# Fitting a minibinder to ribosomal protein bS6

A tyrosine sits in a loop at one edge of the binding site on small ribosomal subunit protein bS6 from Verrucomicrobiales. Beside it runs a sheet bearing both greasy and polar side chains, and a helical minibinder of 72 residues is modelled against the two. All structures and outcomes here come from computation, and none from experiment.

Target sequence: MSRKYEGLIVLTTKSQEGSMDDLVTAISKDIESEGAKVEKIENMGRKDFAYTPRKINGAHYVTYTISGGPECITKIKAKLALNDSVYMNQFNRVA

Starting binder: GPIPFDDADQNRFVDDSQRVVETSSASAAELRRQHRRRVEELARRISPEHYPALNVINVAFELALRRRAERQ

The two are predicted to dock like this:
């Protein structure tokens, strides 16, 4: 039974081997390599950190709406943990 | 002293926030006020090294509000 998730991915600006678009695409391929289908990508742009008052370093936020099983999420998160350009992630089931 | 805050804690906080947003009859403004209080209380209890998680929590909360608005 396929589930729908919304993955919030926080990207660092320090590890740029290409454009931000290339990074977004590479993450999409990583997600699909684990058996999930990417249905929607929304680049939310750079957001300033509300809880870093002295040195505000923002990050780029991208959401991926995906369909797949919960076992895919575990594998996707493991793959993202190895990506130096991914600072943090959060996946929530939305359907 | 500061309490620990790991990935599981982040997931739990976001899941709880999503559930409240999805099931509450409160207005979006009231939900934002309640959320701000929860996050501020957490921020007082955790080490600043965990503050990046608070930013993720805030964005995830707004995404939940957006999904709620799209269903209405």
């Amino acid at each position: 039974m396929s589930r729908k998730y919304e993955g919030l991915i926080v990207l660092t600006t320090k590890s740029q081997e290409g454009s931000m678009d290339d990074l977004v695409t590479a993450i999409s391929k990583d997600i699909e390599s684990e058996g999930a289908k990417v249905e929607k990508i929304e680049n939310m742009g750079r957001k300033d950190f509300a809880y870093t008052p002295r040195k505000i370093n923002g990050a780029h936020y991208v959401t991926y709406t995906i369909s797949g099983g919960p076992e895919c999420i575990t594998k996707i998160k493991a793959k993202l943990a190895l990506n130096d350009s991914v600072y943090m992630n959060q996946f929530n089931r939305v359907a | 002293g500061p309490i620990p805050f790991d990935d599981a804690d982040q997931n739990r906080f976001v899941d709880d926030s999503q559930r409240v947003v999805e099931t509450s009859s409160a207005s979006a403004a009231e939900l934002r006020r309640q959320h701000r209080r929860r996050v501020e209380e957490l921020a007082r209890r955790i080490s600043p090294e965990h503050y990046p998680a608070l930013n993720v929590i805030n964005v995830a909360f707004e995404l939940a509000l957006r999904r709620r608005a799209e269903r209405q």

Each step mutates the incumbent, meaning the best binder so far. Mutations always refer to binder residues, and the target's residues are marked as such.

## 1. D15→Q and R67→I

Problem: The binder's D15, in helix 1, only grazes target N92. Its R67, in helix 3, forms a salt bridge with target E6 and rests against target V94. Would D15→Q with R67→I be a predicted gain or loss for binding?

Solution: A large loss, so the starting design stays. The model cannot place the variant with confidence. Isoleucine cannot pair with a glutamate, making the missing salt bridge a plausible cause, but the two mutations are not separated.

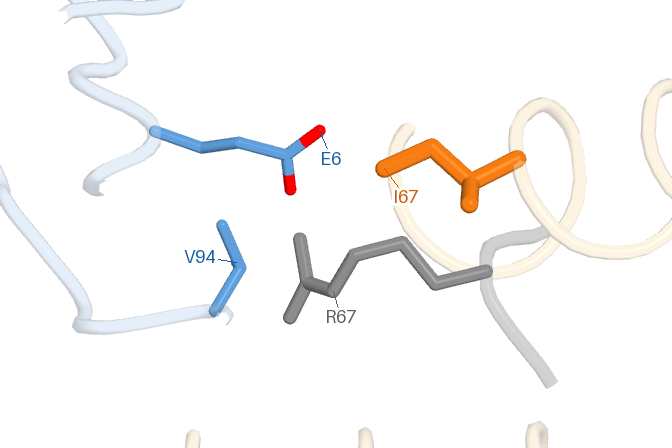
R67→I beside target E6 and V94, with the old side chain gray, the new one orange and target residues blue. Each close-up shows one of several predicted models, with close polar atoms joined by dashes; a bond that most other predictions lack is treated as absent in the text.

## 2. E40→Q and A43→S

Problem: The binder's E40 and A43, both in helix 2, brush the loop tyrosine, target Y51. Is the variant with E40→Q and A43→S a predicted improvement over the incumbent?

Solution: No, it is on par and is not kept. Q40 has no lasting target contact, and S43 still just brushes the tyrosine. Mild substitutions at this fringe seem to matter little.

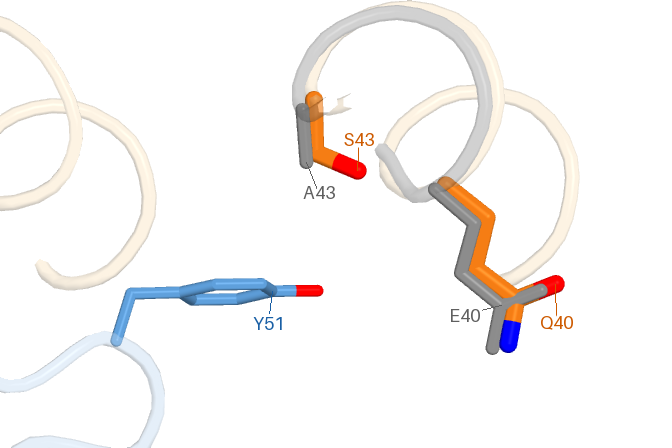
A43→S and E40→Q near target Y51.

## 3. N55→K

Problem: In helix 3, the binder's N55 lies against target F49 and hydrogen-bonds to the backbone of target A50 and Y51. Suppose N55→K were present. Would the model expect a poorer binder?

Solution: Yes, a far poorer one, with no reliable placement on the target. A short polar side chain can meet the loop's backbone closely, whereas lysine is probably too long and cannot accept hydrogen bonds.

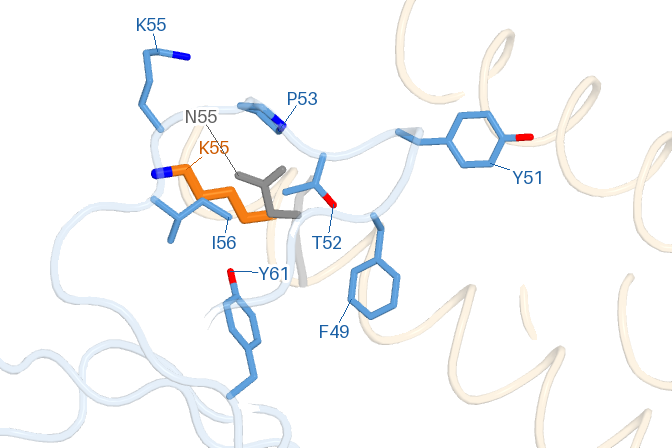
N55→K at the target loop, including F49, Y51, T52 and P53.

## 4. V56→Q

Problem: The binder's V56, in helix 3, sits against target M88 and Q90 on the sheet. Is the V56→Q variant predicted to bind more tightly than the incumbent?

Solution: No, less tightly. Glutamine additionally reaches target V10 and Y61, but the binder's Q10, N11 and Q18 each lose a hydrogen bond to the target. The longer, polar side chain may fit this largely greasy spot badly and disturb helix 1.

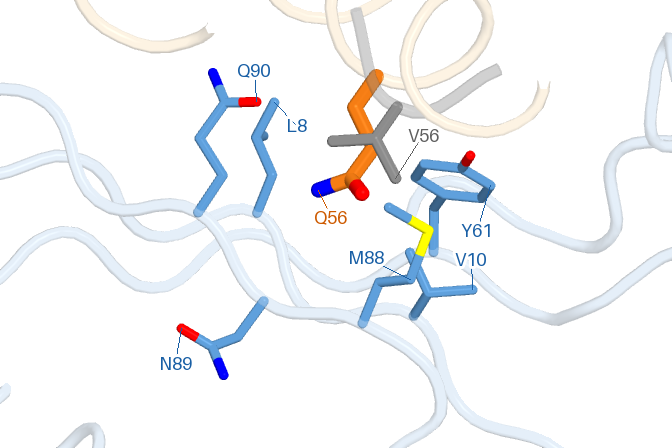
V56→Q among target V10, Y61, M88 and Q90.

## 5. V14→F

Problem: The binder's V14, in helix 1, leans on target Q90. What is the predicted net effect of V14→F on binding?

Solution: No net effect, and valine stays. The ring also leans on target Q90. Helix 3 picks up contacts with target V10, Y51 and M88, while the binder's Q10 and N11 lose their hydrogen bonds. The added packing may offset the polar losses.

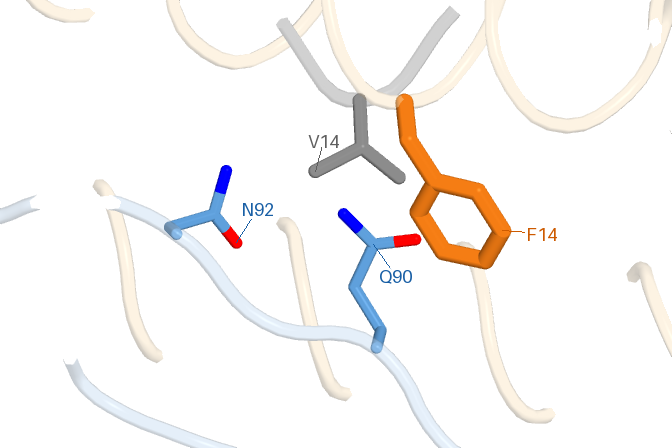
V14→F beside target Q90 and N92.

## 6. D15→K

Problem: The binder's D15 has only its faint contact with target N92. If we swap in D15→K, is the binder expected to hold on any differently?

Solution: Not really, and aspartate stays. Lysine is just as marginal, though some contacts shift elsewhere. Tolerance of a charge reversal here suggests that R67→I was the costlier mutation in step 1.

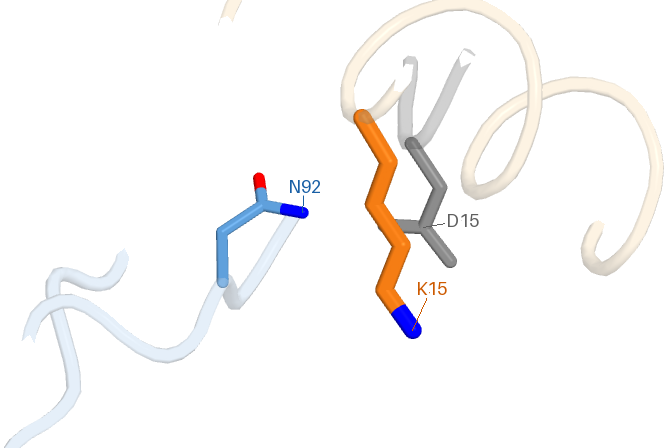
D15→K beside target N92.

## 7. P52→A

Problem: The binder's P52, early in helix 3, rests on target Y87. Would P52→A be a gain or a loss for predicted binding?

Solution: A large gain, and this variant becomes the incumbent. Alanine touches both target Y87 and M88. The binder's D7 gains a salt bridge with target K77, and its N55 settles against target Y51, although its L63 leaves target E6. Removing proline's rigid ring plausibly lets the helix seat better.

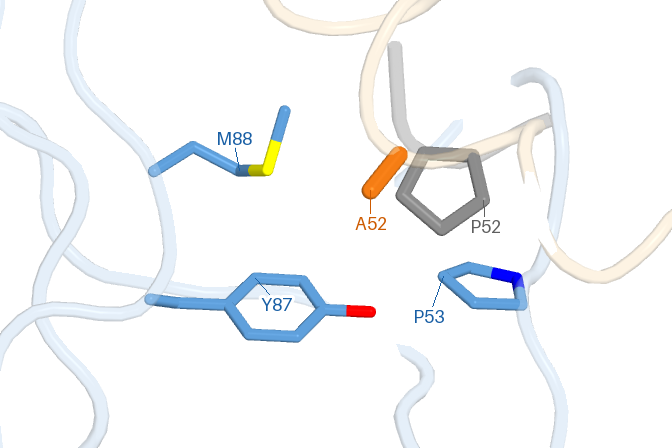
P52→A near target P53, Y87 and M88.

## 8. N11→Q and A53→R

Problem: The binder's N11, in helix 1, hydrogen-bonds to target Q90, and its A53, in helix 3, hardly reaches target M88. Does the model rate N11→Q with A53→R an improvement over the incumbent?

Solution: Yes, an improvement, and both are carried forward. Q11 keeps the bond to target Q90 and adds one to the backbone of target F91, while R53 lies against target M88. Extra reach may help at both positions, but neither mutation can be credited alone.

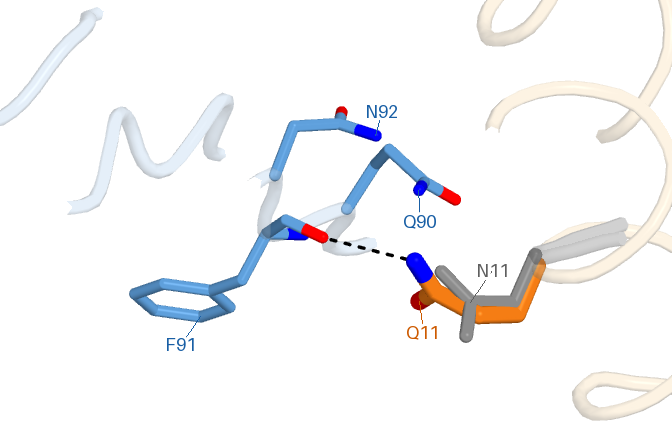
N11→Q beside target Q90, F91 and N92.

## 9. A43→P

Problem: In the incumbent, A43 of helix 2 now sits against target Y51. Suppose A43→P were present. Would predicted binding be poorer?

Solution: Yes, poorer. Proline loses the tyrosine and the binder shifts. New hydrogen bonds to target Y61 and Y87 appear, but the binder's D7 loses its salt bridge and its V39 leaves target Y51. Proline lacks the backbone hydrogen a helix needs, so it may distort helix 2.

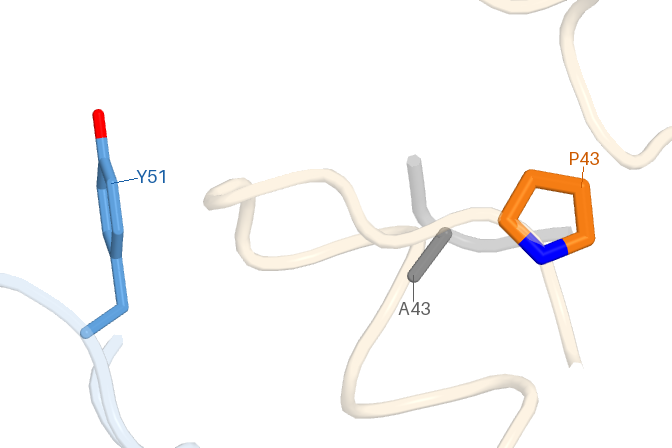
A43→P near target Y51.

## 10. A43→E and R66→Y

Problem: The binder's A43 touches target Y51, and its R66, in helix 3, forms a salt bridge with target E42. With A43→E and R66→Y, does the modelled variant bind more tightly?

Solution: No, much less tightly. E43 touches and hydrogen-bonds to target Y51, but Y66 finds no stable partner. The binder's R67 pairs with target E42, close to the like charge of target K40, and its D7 loses target K77. Removing the arginine may be costly, though the glutamate could share the blame.

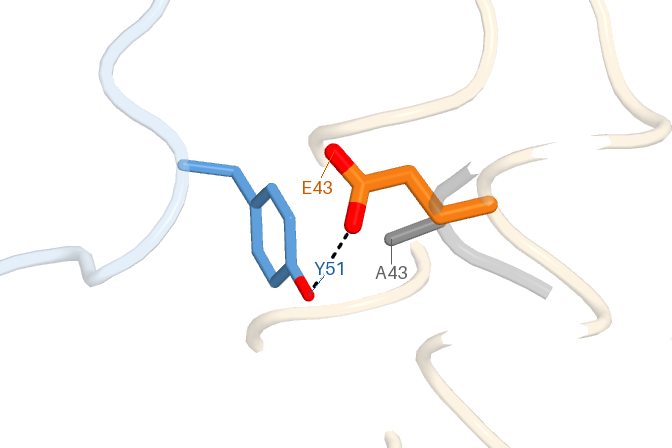
A43→E beside target Y51.

## 11. V39→I

Problem: The binder's V39, in helix 2, also rests against target Y51. What net effect on binding is computed for V39→I?

Solution: Essentially none, so valine stays. Isoleucine makes the same contact, and a hydrogen bond between binder D15 and target N92 disappears. Either branched hydrophobic side chain seems adequate against the ring.

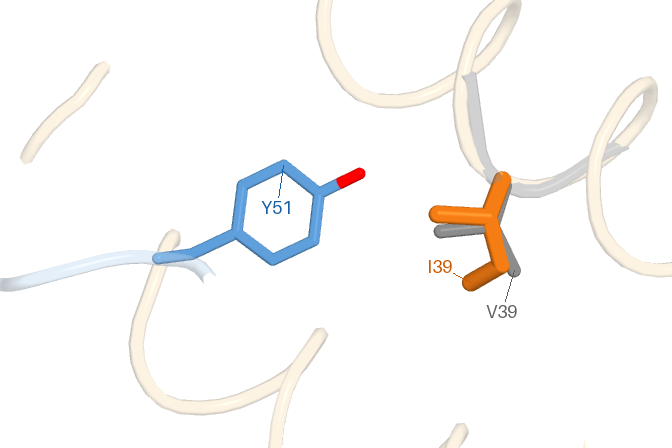
V39→I beside target Y51.

## 12. Y51→R

Problem: The binder has its own Y51, in helix 3, lying against the target's Y51. If we swap in Y51→R, does the predicted hold change?

Solution: Yes, it holds on better, giving a new incumbent. Arginine keeps the tyrosine contact, while the binder's A52 gains target P53 and its V59 gains target K47. A flexible, positively charged side chain can lie favorably along an aromatic ring, which may let its neighbors settle closer.

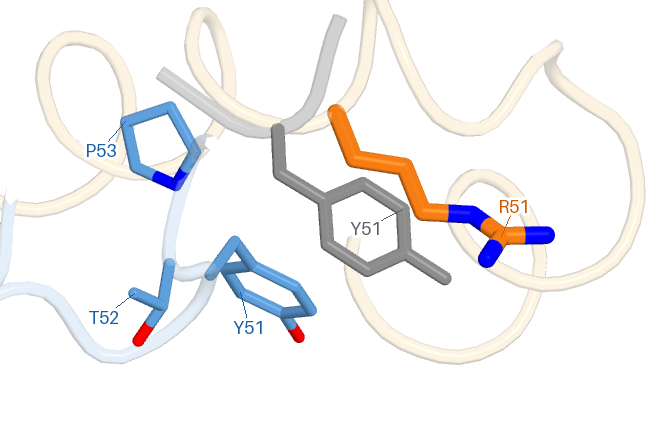
The binder's Y51→R beside target Y51, T52 and P53.

## 13. N55→D

Problem: The binder's N55 touches target F49 and Y51 and hydrogen-bonds to the loop's backbone. Would N55→D be a modelled gain or loss for binding?

Solution: Neither one, and asparagine stays. Aspartate keeps those contacts and adds hydrogen bonds to target T52, but the binder's R51 and A52 lose target Y51 and P53, respectively. Set beside step 3, this suggests the position needs a short hydrogen-bond acceptor.

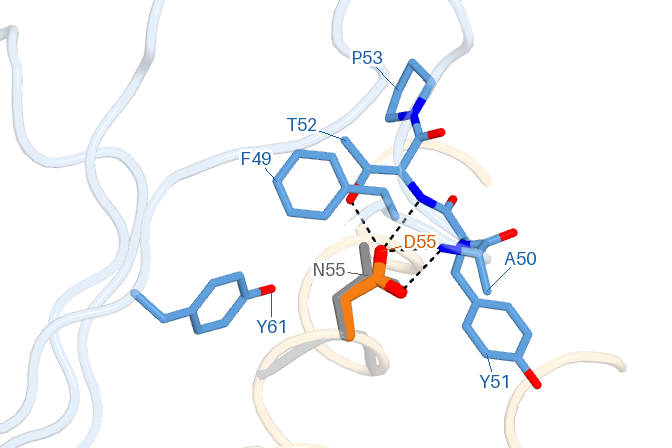
N55→D at target F49, A50, Y51 and T52.

## 14. A60→S

Problem: The binder's A60, in helix 3, skims target L8, Q90 and N92. Is A60→S predicted to improve on the incumbent?

Solution: No, it is on par, and alanine remains. Serine skims the same residues. Its hydroxyl apparently fits without finding a useful partner.

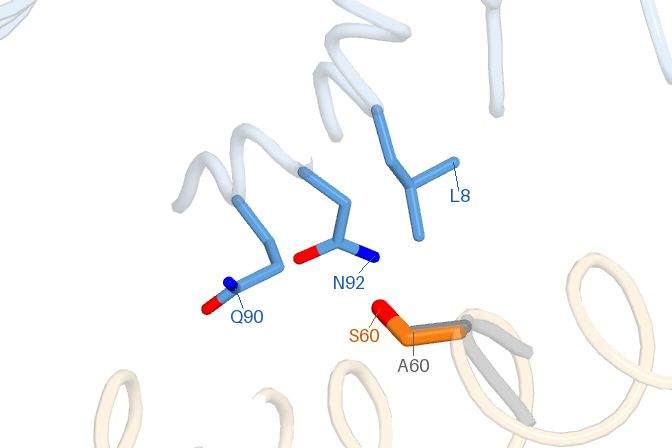
A60→S near target L8, Q90 and N92.

## 15. R51→I and V59→A

Problem: In helix 3, the binder's R51 lies on target Y51, and its V59 nestles among target L8, M44, K47 and Y61. Suppose R51→I and V59→A were present. Would the model expect a poorer binder?

Solution: Yes, a far poorer one. I51 touches target Y51 and P53, but A59 retains only target Y61, and the binder's L63 loses target L8 and M44. An underfilled hydrophobic center is a likely cause, although losing the arginine may contribute.

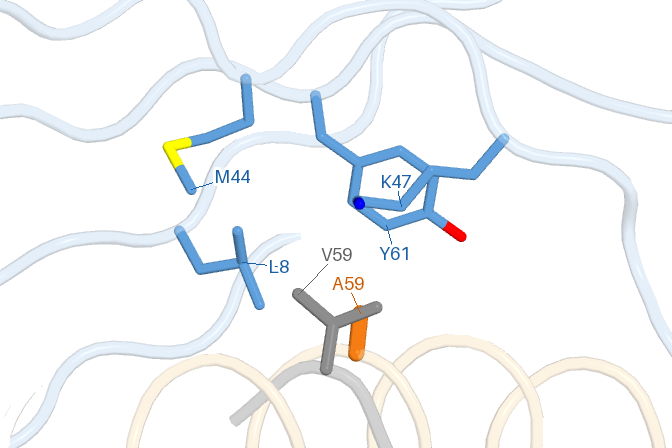
V59→A among target L8, M44, K47 and Y61.

## 16. V56→M

Problem: The binder's V56 still sits against target M88 and Q90. Is V56→M expected to bind more tightly than the incumbent?

Solution: No, much less tightly. Methionine additionally reaches target L8, V10 and N89, yet the binder's Q10 loses its bond to the backbone of target N89, its A52 leaves target Y87 and its V59 leaves target K47. Since polar glutamine also fares worse, length looks like the shared problem.

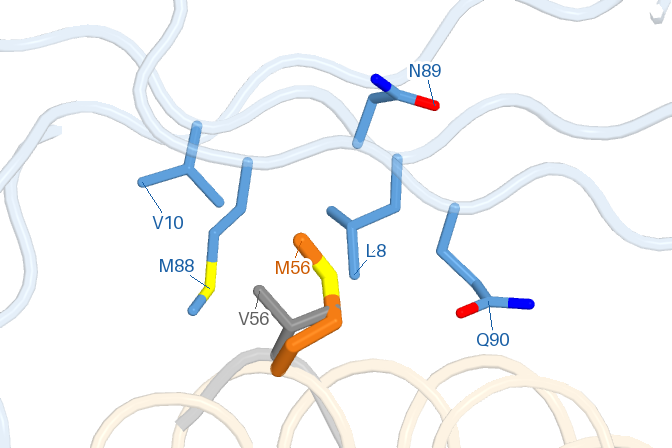
V56→M among target L8, V10, M88, N89 and Q90.

## 17. R71→L

Problem: The binder's R71, at the end of helix 3, has no persistent target contact. What is the net effect of R71→L on predicted binding?

Solution: No net effect, and arginine stays. Leucine makes no lasting contact either, so the position appears to lie outside the interface.

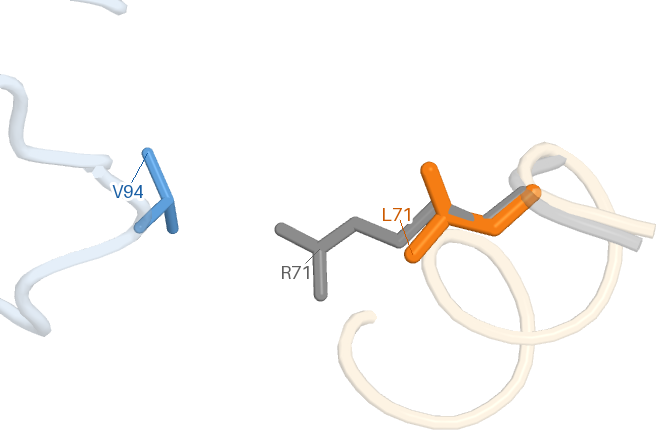
R71→L with target V94.

## 18. Q11→M and Q18→E

Problem: In helix 1, the binder's Q11 hydrogen-bonds to target Q90 and the backbone of target F91, and its Q18 to the backbone of target R93. If we swap in Q11→M and Q18→E, does the modelled hold change?

Solution: Yes, it loses much of its hold. M11 merely grazes target K77 and Q90, E18 rests on target N92, and those hydrogen bonds vanish. The binder's R51 and V56 lose contacts too. Neither new side chain normally donates a hydrogen bond, which may explain the result without showing which matters more.

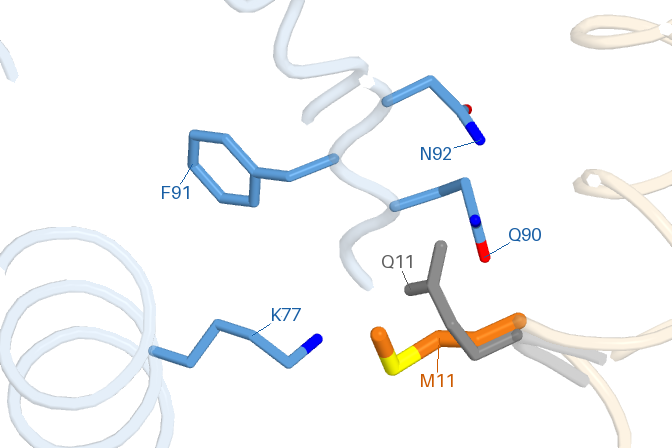
Q11→M near target K77, Q90, F91 and N92.

## 19. Q10→R and A52→P

Problem: The binder's Q10, in helix 1, hydrogen-bonds to target Q90 and the backbone of target N89. Its A52, in helix 3, touches target P53 and Y87. Would Q10→R with A52→P be a predicted gain or loss?

Solution: A large loss. R10 keeps the bonds and touches target M88, but brings positive charge near target K77, whose salt bridge with binder D7 disappears. P52 loses target Y87. Step 7 suggests that restoring proline hurts, and charge repulsion may add to the cost.

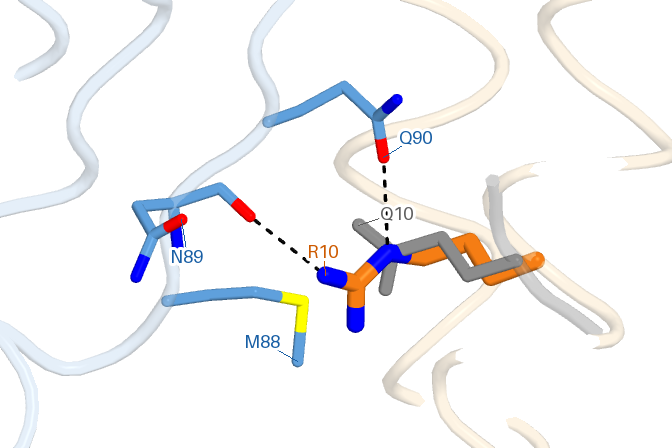
Q10→R beside target M88, N89 and Q90.

## The resulting design

The best design overall is the incumbent from step 12, carrying N11→Q, Y51→R, P52→A and A53→R. Its predicted binding is far better than the starting design's, and its interface is modelled with confidence.

Final binder: GPIPFDDADQQRFVDDSQRVVETSSASAAELRRQHRRRVEELARRISPEHRARLNVINVAFELALRRRAERQ

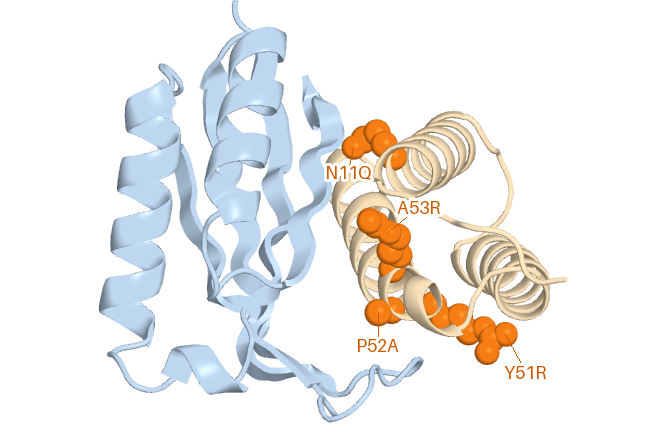
The whole final complex, with the target pale blue, the binder pale orange and side chains that differ from the start as orange spheres.

## What this target wants

The predictions favor a binder whose helix 3 sets well-fitted hydrophobic side chains on the sheet: compact V56 against target M88 and Q90, and V59 and L63 over target L8 and M44. At the loop, they favor a short acceptor, asparagine or aspartate, at binder position 55, with arginine at 51 and alanine at 52. Binder V39, A43 and L54 complete the cradle around target Y51.

Polar contacts flank this center. The binder's Q10, Q11 and Q18 hydrogen-bond along the target strand from N89 to R93, and its D7, R66 and R67 pair with target K77, E42 and E6, respectively. Binder positions 14, 15, 40, 60 and 71 tolerate the substitutions tried.

The predictions disfavor proline at binder position 43 or 52, lysine at 55 and longer side chains at 56. On the less direct evidence of paired mutations, they also disfavor shrinking V59, removing the arginines at 66 and 67, or giving up the hydrogen bonds of helix 1. Extra contacts at one residue are a poor guide when they come at the expense of those around it.